# Reading a nanobody interface on a phosphodiesterase, change by change

Our target is a phosphodiesterase from unclassified Deltaproteobacteria, possibly just one domain of it: MRILCIADIHGHLAPLQQVLAFGKMQGCTLVLAAGDLCFPGAEPLQTWKALMTVRAHCVQGVSDRALAVVDPDDLSAWDAQQEQRIERLRRTQQELGDVILERLQRLPTIFRMTLEDGGELLLVHGSPSDPSTAITHDMTDEEILPLLDDEGASVVVCGGGHVPFERQVESTRIVCAGSVGESPTPGVIHAAILDTSSAGVQVRIVQLVIGEKP

Our starting binder is a nanobody of 126 residues: EVQLLESGGGLVQAGDSLRLSCAASGRTDIFTAVGWFRQAPGKEREFVAAIMASLGGTYYADSVKGRFTISRDNAKNTVYLQMNSLKPEDTAIYYCAALVFYSIYGIPDPGAYDYWGQGTQVTVSS

The two are predicted to dock like this:
Amino acid sequence: MRILCIADIHGHLAPLQQVLAFGKMQGCTLVLAAGDLCFPGAEPLQTWKALMTVRAHCVQGVSDRALAVVDPDDLSAWDAQQEQRIERLRRTQQELGDVILERLQRLPTIFRMTLEDGGELLLVHGSPSDPSTAITHDMTDEEILPLLDDEGASVVVCGGGHVPFERQVESTRIVCAGSVGESPTPGVIHAAILDTSSAGVQVRIVQLVIGEKP
Amino acid sequence: EVQLLESGGGLVQAGDSLRLSCAASGRTDIFTAVGWFRQAPGKEREFVAAIMASLGGTYYADSVKGRFTISRDNAKNTVYLQMNSLKPEDTAIYYCAALVFYSIYGIPDPGAYDYWGQGTQVTVSS
């Protein structure tokens, strides 16, 4: 099986369309989305619809839950830049509407699947133990181990860190897909492709170039 | 409705200690982190410290590391800033803030924080 793994789209439709088209050209038959889907980018509704069209398995990220429950009237602003952020949140909530916001709130925090080799894959936003705590490329194994919890997964696919990497920590292969919409490297889309078989899992961290920076 | 209320400020002498409190009310289950920022007259708000709402990670500005300790009491919905070995340059209004839309790069950035208290004055005399 070939699986496209993406995360941290943040409502940026064009990078999402590009990485989904790439995944289709690579023969990916499954899309996993590790949260932070729709905010603060300019196309939240179209981003959501694109994910639903490909039947992506989505887990809840920090911004997905916050988008569903935050009242913009409760937010504080001390300057015009923060006022624009609040207005962007209000417009995003209005554009998505109550039905989609409820679906974002009800997204699972963990998606599980059995791999062809008998191992388990977990899809999470930050880490198996905590959706808001990302596993990052600069952590030691000792820092990562508590975040893996006692789940026994062979593969963990995650987002939240925005810097892609793959690393084996004891019995668990960690795959941070990076960010589709908000890479630290301007003009770049990050994703991962998993090739799964009875022989195990092969991981490719992929990088695409978009036009001008978002 | 979310509210953050700072308390514990005052006038102290250099070398003294103070403990600031930030009491949170309303929908606090959406907070990813709570932070302290400070603003001296004529200066921009600067990061002091932050604590993650879930798994307790803490972050400190270099200027306060080793002197200040951030902690929380989840039963009281209160975050504390223990300030030891205070210096005149610590004089500022101290603000409590809550981060909802988490980014690891946003922890020290006041522009990333979504809820703010009114502030409490700390004055350290020489």

Let's begin with the site. On one side, the target's helices present V62, R65, A66, L67, V69, Q82, R85 and L89, with the loop residues L75 and W78 nearby. Elsewhere, its loops offer the more polar D130, S132, T133 and H162. The nanobody approaches mainly through CDR3, with help from CDR1 and the framework. I number both chains sequentially, without an antibody scheme.

Every structure and outcome I describe is computed, and none has been measured. We compare each variant with the template, meaning the best design so far.

## 1. L55H/Y113Q

We first pair L55H in CDR2 with Y113Q in CDR3, and predicted affinity decreases. In the template, L55 only grazes the target's S129, D130, T133 and L147, while the backbone of Y113 hydrogen-bonds to the target's Q82. The variant has no reliable placement, so we cannot inspect its contacts or say which change is responsible. We keep the starting design.

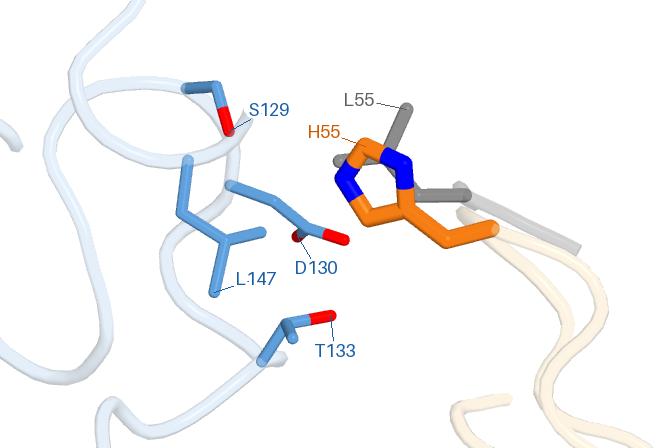
L55H beside target S129, D130, T133 and L147, with the old side chain in gray, the new one in orange and target residues in blue. Dashes in these pictures mark polar contacts in a single prediction; the text follows the consensus of the predictions, so the two can differ.

## 2. Y102F

Y102F, in CDR3, is predicted to be deleterious. The tyrosine rests against the target's V62, and phenylalanine ought to manage that too, yet the model no longer settles on a pose. Since only a hydroxyl is removed, I infer that some polarity is useful here. The template stands.

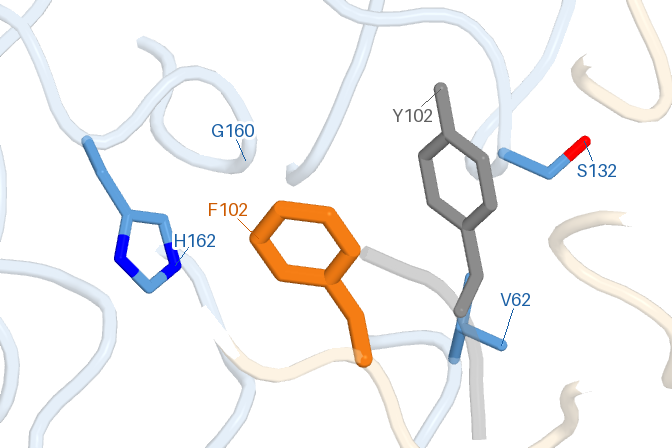
Y102F with target V62, S132, G160 and H162.

## 3. F101L

With F101L, next door, the nanobody is less likely to bind, by the model. F101 nestles among the target's F39, S63, A66, L67 and L89, a largely hydrophobic pocket. Leucine is hydrophobic too, but smaller and without a flat ring, and the docking becomes uncertain. The pocket probably needs the fuller shape, so phenylalanine stays.

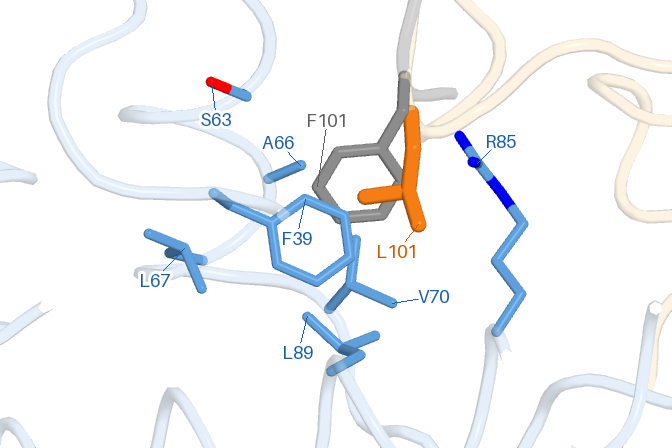
F101L among target F39, S63, A66, L67, V70, R85 and L89.

## 4. D29W

Moving to CDR1, D29W is predicted to destabilize the complex. The aspartate forms a salt bridge with the target's R65. Tryptophan removes the charge and adds considerable bulk, and either could explain why no dependable pose emerges. We leave D29 in place.

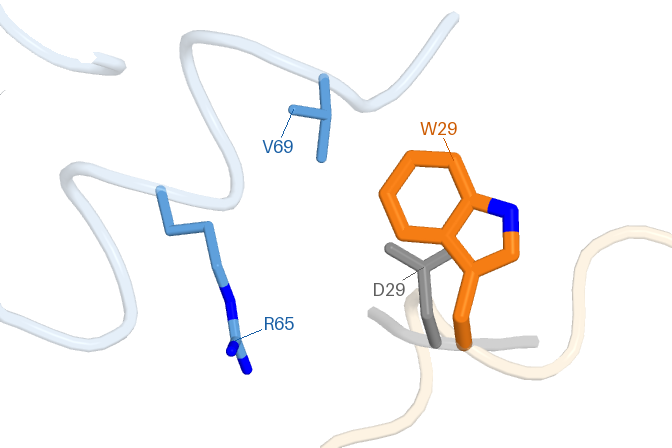
D29W near target R65 and V69.

## 5. L55N

L55N leaves predicted affinity about the same. Leucine's glancing contacts with the target's S129, D130, T133 and L147 shrink to a light touch on T133. Elsewhere, the binder's F101 loses the target's L67, and its P110 loses W78. Position 55 seems peripheral enough to tolerate a small polar residue, but we gain nothing and retain leucine.

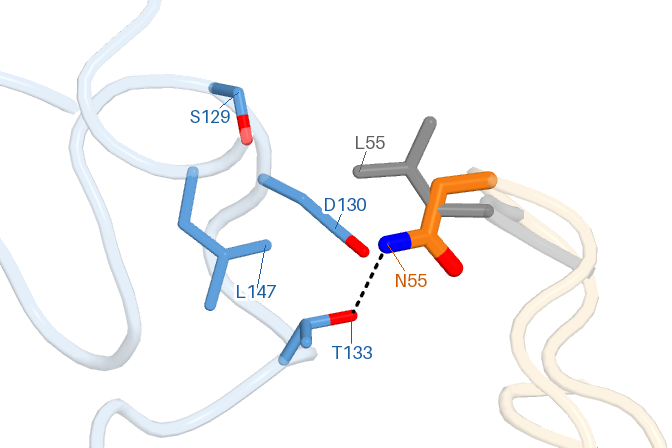
L55N beside target S129, D130, T133 and L147.

## 6. R27I/F101V

Now take R27I in CDR1 together with F101V: predicted affinity is lower. In the template, R27 lies against the target's V69 and F101 fills its pocket, but the variant cannot be placed with confidence. Valine is smaller still than leucine, so an underfilled pocket would fit what we saw in variant 3. R27I may also contribute, and we carry neither forward.

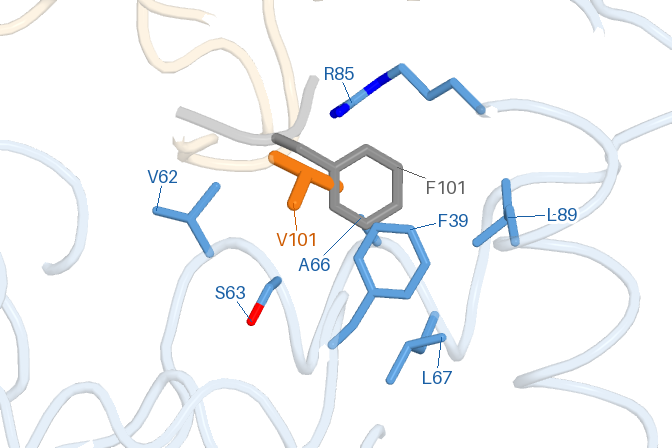
F101V among target F39, V62, S63, A66, L67, R85 and L89.

## 7. I104E/G111S

The CDR3 pair I104E/G111S makes binding less likely, by the model. I104 has no persistent target contact, and G111 just brushes the target's W78, Q82 and R85. Such sparse contacts do not explain why the pose becomes unreliable. A new charge or the loss of glycine's flexibility might disturb the loop, but we cannot separate the two. Both are set aside.

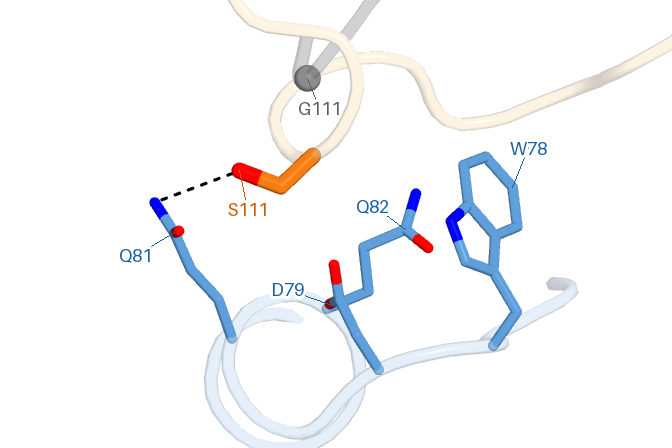
G111S near target W78, D79, Q81 and Q82.

## 8. Y102E

With Y102E, predicted affinity increases sharply. Where tyrosine leaned on the target's V62, glutamate makes only light contact with V62 and R85. The gains appear around it: the binder's T32 now packs against target V62 and S132, and its S103 hydrogen-bonds to the backbone of S132. The binder's Y113, meanwhile, loses its backbone bond to Q82.

My reading is that replacing the ring with a flexible, polar side chain lets the neighbours settle closer. The positive R85 may also welcome an acid, although no salt bridge appears. This agrees with phenylalanine faring worse than tyrosine. Y102E enters the template.

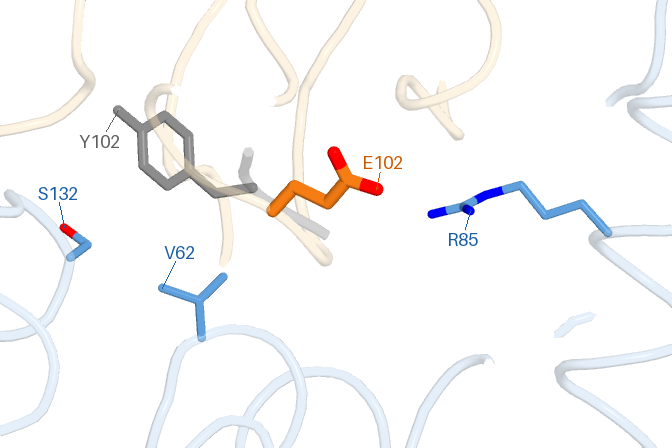
Y102E with target V62, R85 and S132.

## 9. M52N

In CDR2, M52N is predicted to be neutral. Methionine skims the target's S132 and T133, whereas asparagine hydrogen-bonds to T133. However, the binder's S103 loses its bond to the S132 backbone, so one polar contact may simply be traded for another. The template keeps methionine.

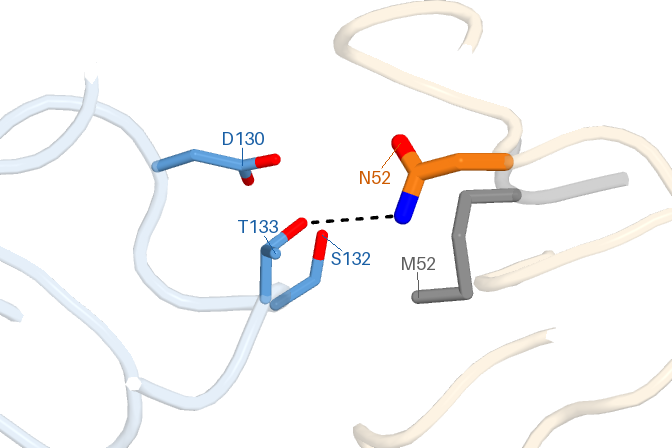
M52N near target D130, S132 and T133.

## 10. Y113W

Back in CDR3, Y113W is predicted to stabilize the complex. Y113 has only a faint contact with the target's Q82 in this template, and W113 restores the backbone hydrogen bond. The binder's Y105 also gains a hydrogen bond to the target's H162, while its T32 slips off S132.

Notice that the bond to Q82 does not use the indole ring. The benefit may therefore be indirect, with tryptophan influencing how CDR3 sits. We adopt Y113W alongside Y102E.

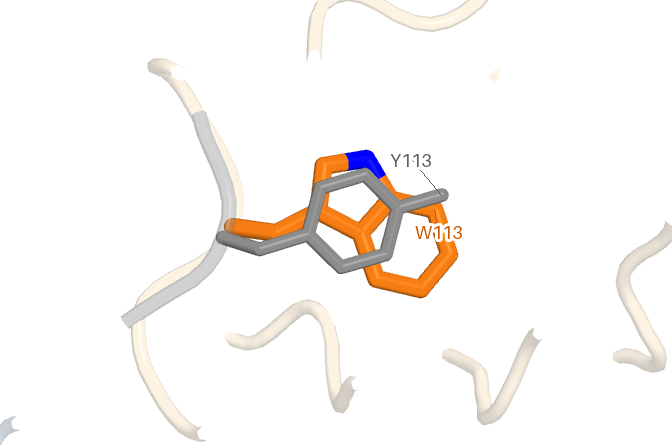
Y113W, with no target residue close enough to be drawn.

## 11. Y105R

Y105R makes little difference to predicted affinity. Tyrosine lies on the target's G161 and H162 and hydrogen-bonds to H162; arginine keeps the packing without that bond. The binder's T32 regains target S132, while its D114 loses L75. A long side chain can apparently cover this patch about as well as a ring. We stay with tyrosine.

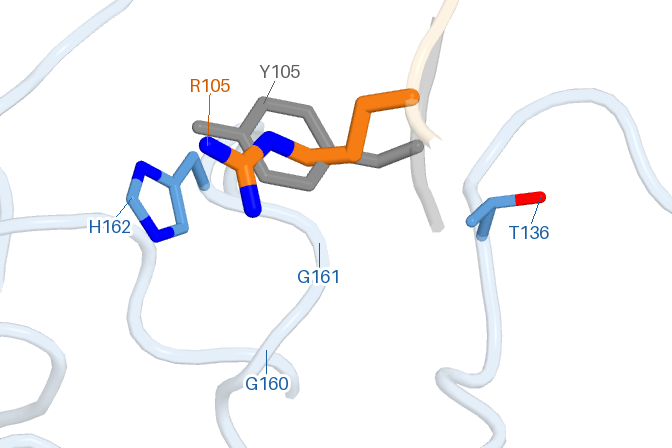
Y105R with target T136, G160, G161 and H162.

## 12. S54D/D114R

Combine S54D in CDR2 with D114R in CDR3, and predicted affinity is much lower. In the template, S54 hydrogen-bonds to the target's D130. D114 forms a salt bridge with the target's R85, packs against L75 and shares a backbone hydrogen bond with S76.

The variant yields no trustworthy pose. Each change would bring like charges together, aspartate facing D130 and arginine facing R85. Repulsion is a plausible cause, though we cannot divide the blame. Neither change is kept.

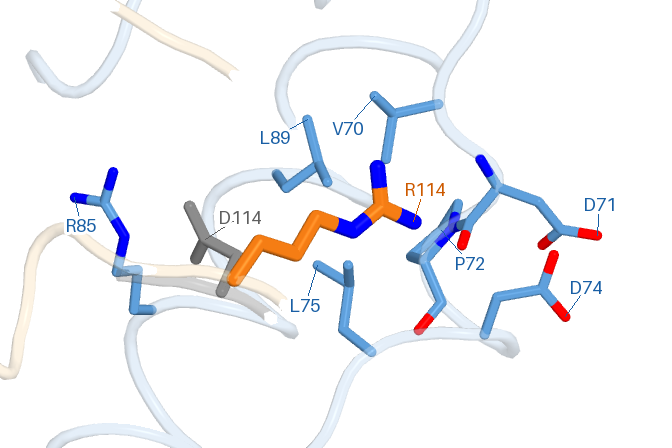
D114R, with the variant laid onto the earlier design's pose, among target V70, D71, P72, D74, L75, R85 and L89.

## 13. M52N/S54N

The CDR2 pair M52N/S54N is predicted to be beneficial. M52 packs against the target's S132 in this template, while N52 only grazes S132 and T133. N54 keeps serine's hydrogen bond to target D130, packs against that residue and adds a bond to S132. An uncharged amide, able to donate and accept hydrogen bonds, suits such a loop.

Elsewhere, the binder's T32 regains S132 and its G111 makes a backbone bond to Q82, although its E102 now lies near the target's similarly charged E182. M52N alone was neutral on an earlier template, which points toward S54N, but we never see S54N alone. Both join the template.

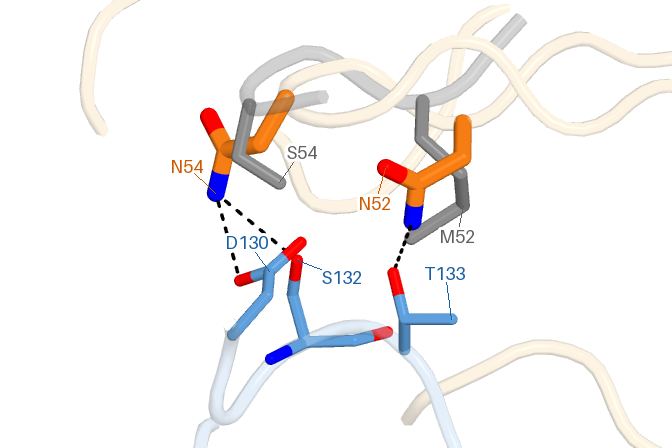
S54N and M52N with target D130, S132 and T133.

## 14. E102F/Y105R

For E102F/Y105R, both in CDR3, predicted affinity decreases. Phenylalanine removes the like-charge pairing with the target's E182 and packs against its H10 and P40. R105 keeps the packing and hydrogen bond with target H162, but loses G161. The binder's L55 and V100 pick up T133 and A66, while its P110, G111 and D114 lose contacts with W78, Q82 and L75, respectively.

So relieving an apparent repulsion is not enough. Y105R was neutral earlier and Y102F was unfavorable, so I suspect the ring at 102, without being able to isolate it here. The template is unchanged.

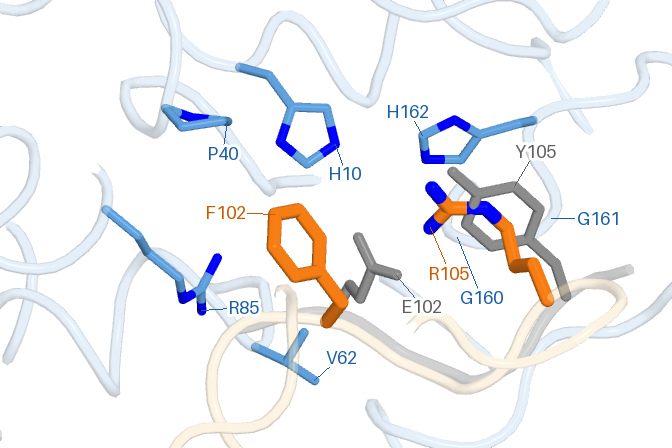
Y105R and E102F with target H10, P40, V62, R85, G160, G161 and H162.

## 15. A53L

A53L, in CDR2, is predicted to destabilize the complex. Neither alanine nor leucine makes a lasting contact with the target. Next door, the binder's L55 shifts from target D130 to T133 and L147. Its V100 gains A66, its Y105 loses packing on H162, and its E102 moves away from E182. Extra bulk may displace the loops, but the contacts give no clear cause. We keep alanine.

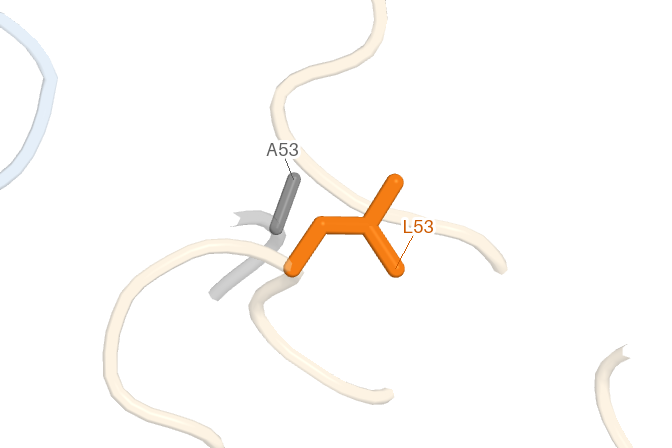
A53L, with no target residue close enough to be drawn.

## Where we arrive

The best design is variant 13, carrying M52N/S54N/Y102E/Y113W: EVQLLESGGGLVQAGDSLRLSCAASGRTDIFTAVGWFRQAPGKEREFVAAINANLGGTYYADSVKGRFTISRDNAKNTVYLQMNSLKPEDTAIYYCAALVFESIYGIPDPGAWDYWGQGTQVTVSS

Its predicted affinity is much higher than that of the starting design, and its interface is modelled with confidence.

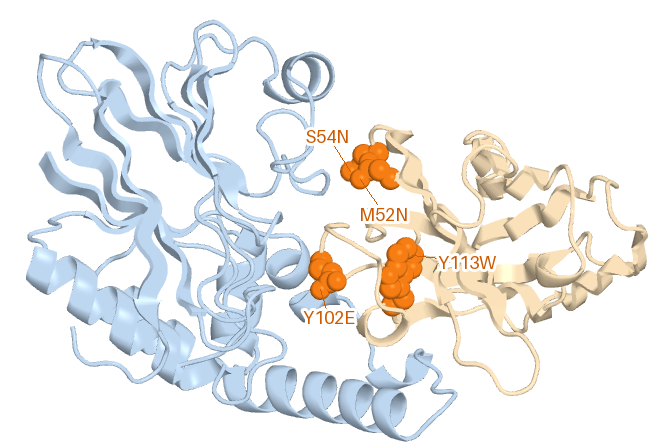
The whole final complex, with the target in pale blue, the binder in pale orange and the side chains that differ from the start as orange spheres.

So what does this target want? The predictions favor an aromatic anchor, the binder's F101, in the pocket formed by target F39, S63, A66, L67, V70 and L89. At binder position 102 they favor glutamate over either ring tried, with T32 and S103 reaching the target's S132. Facing target D130, they favor an uncharged hydrogen-bonding residue at 54, with asparagine at both 52 and 54 in the best design.

The modelled interface also relies on the binder's acidic D114 opposite target R85, on backbone bonds from G111 and A112 to Q82 and R85, and on R45, P110 and W116 packing against W78. Tryptophan is preferred at binder position 113, apparently indirectly, while 105 accepts tyrosine or arginine against the target's H162.

The predictions argue against shrinking F101, putting phenylalanine at 102, and adding bulk at 53. They also disfavor tryptophan at 29, even though D29's salt bridge is not among the final contacts. And, on the evidence of a combined variant, they caution against facing the target's D130 and R85 with charges of their own sign.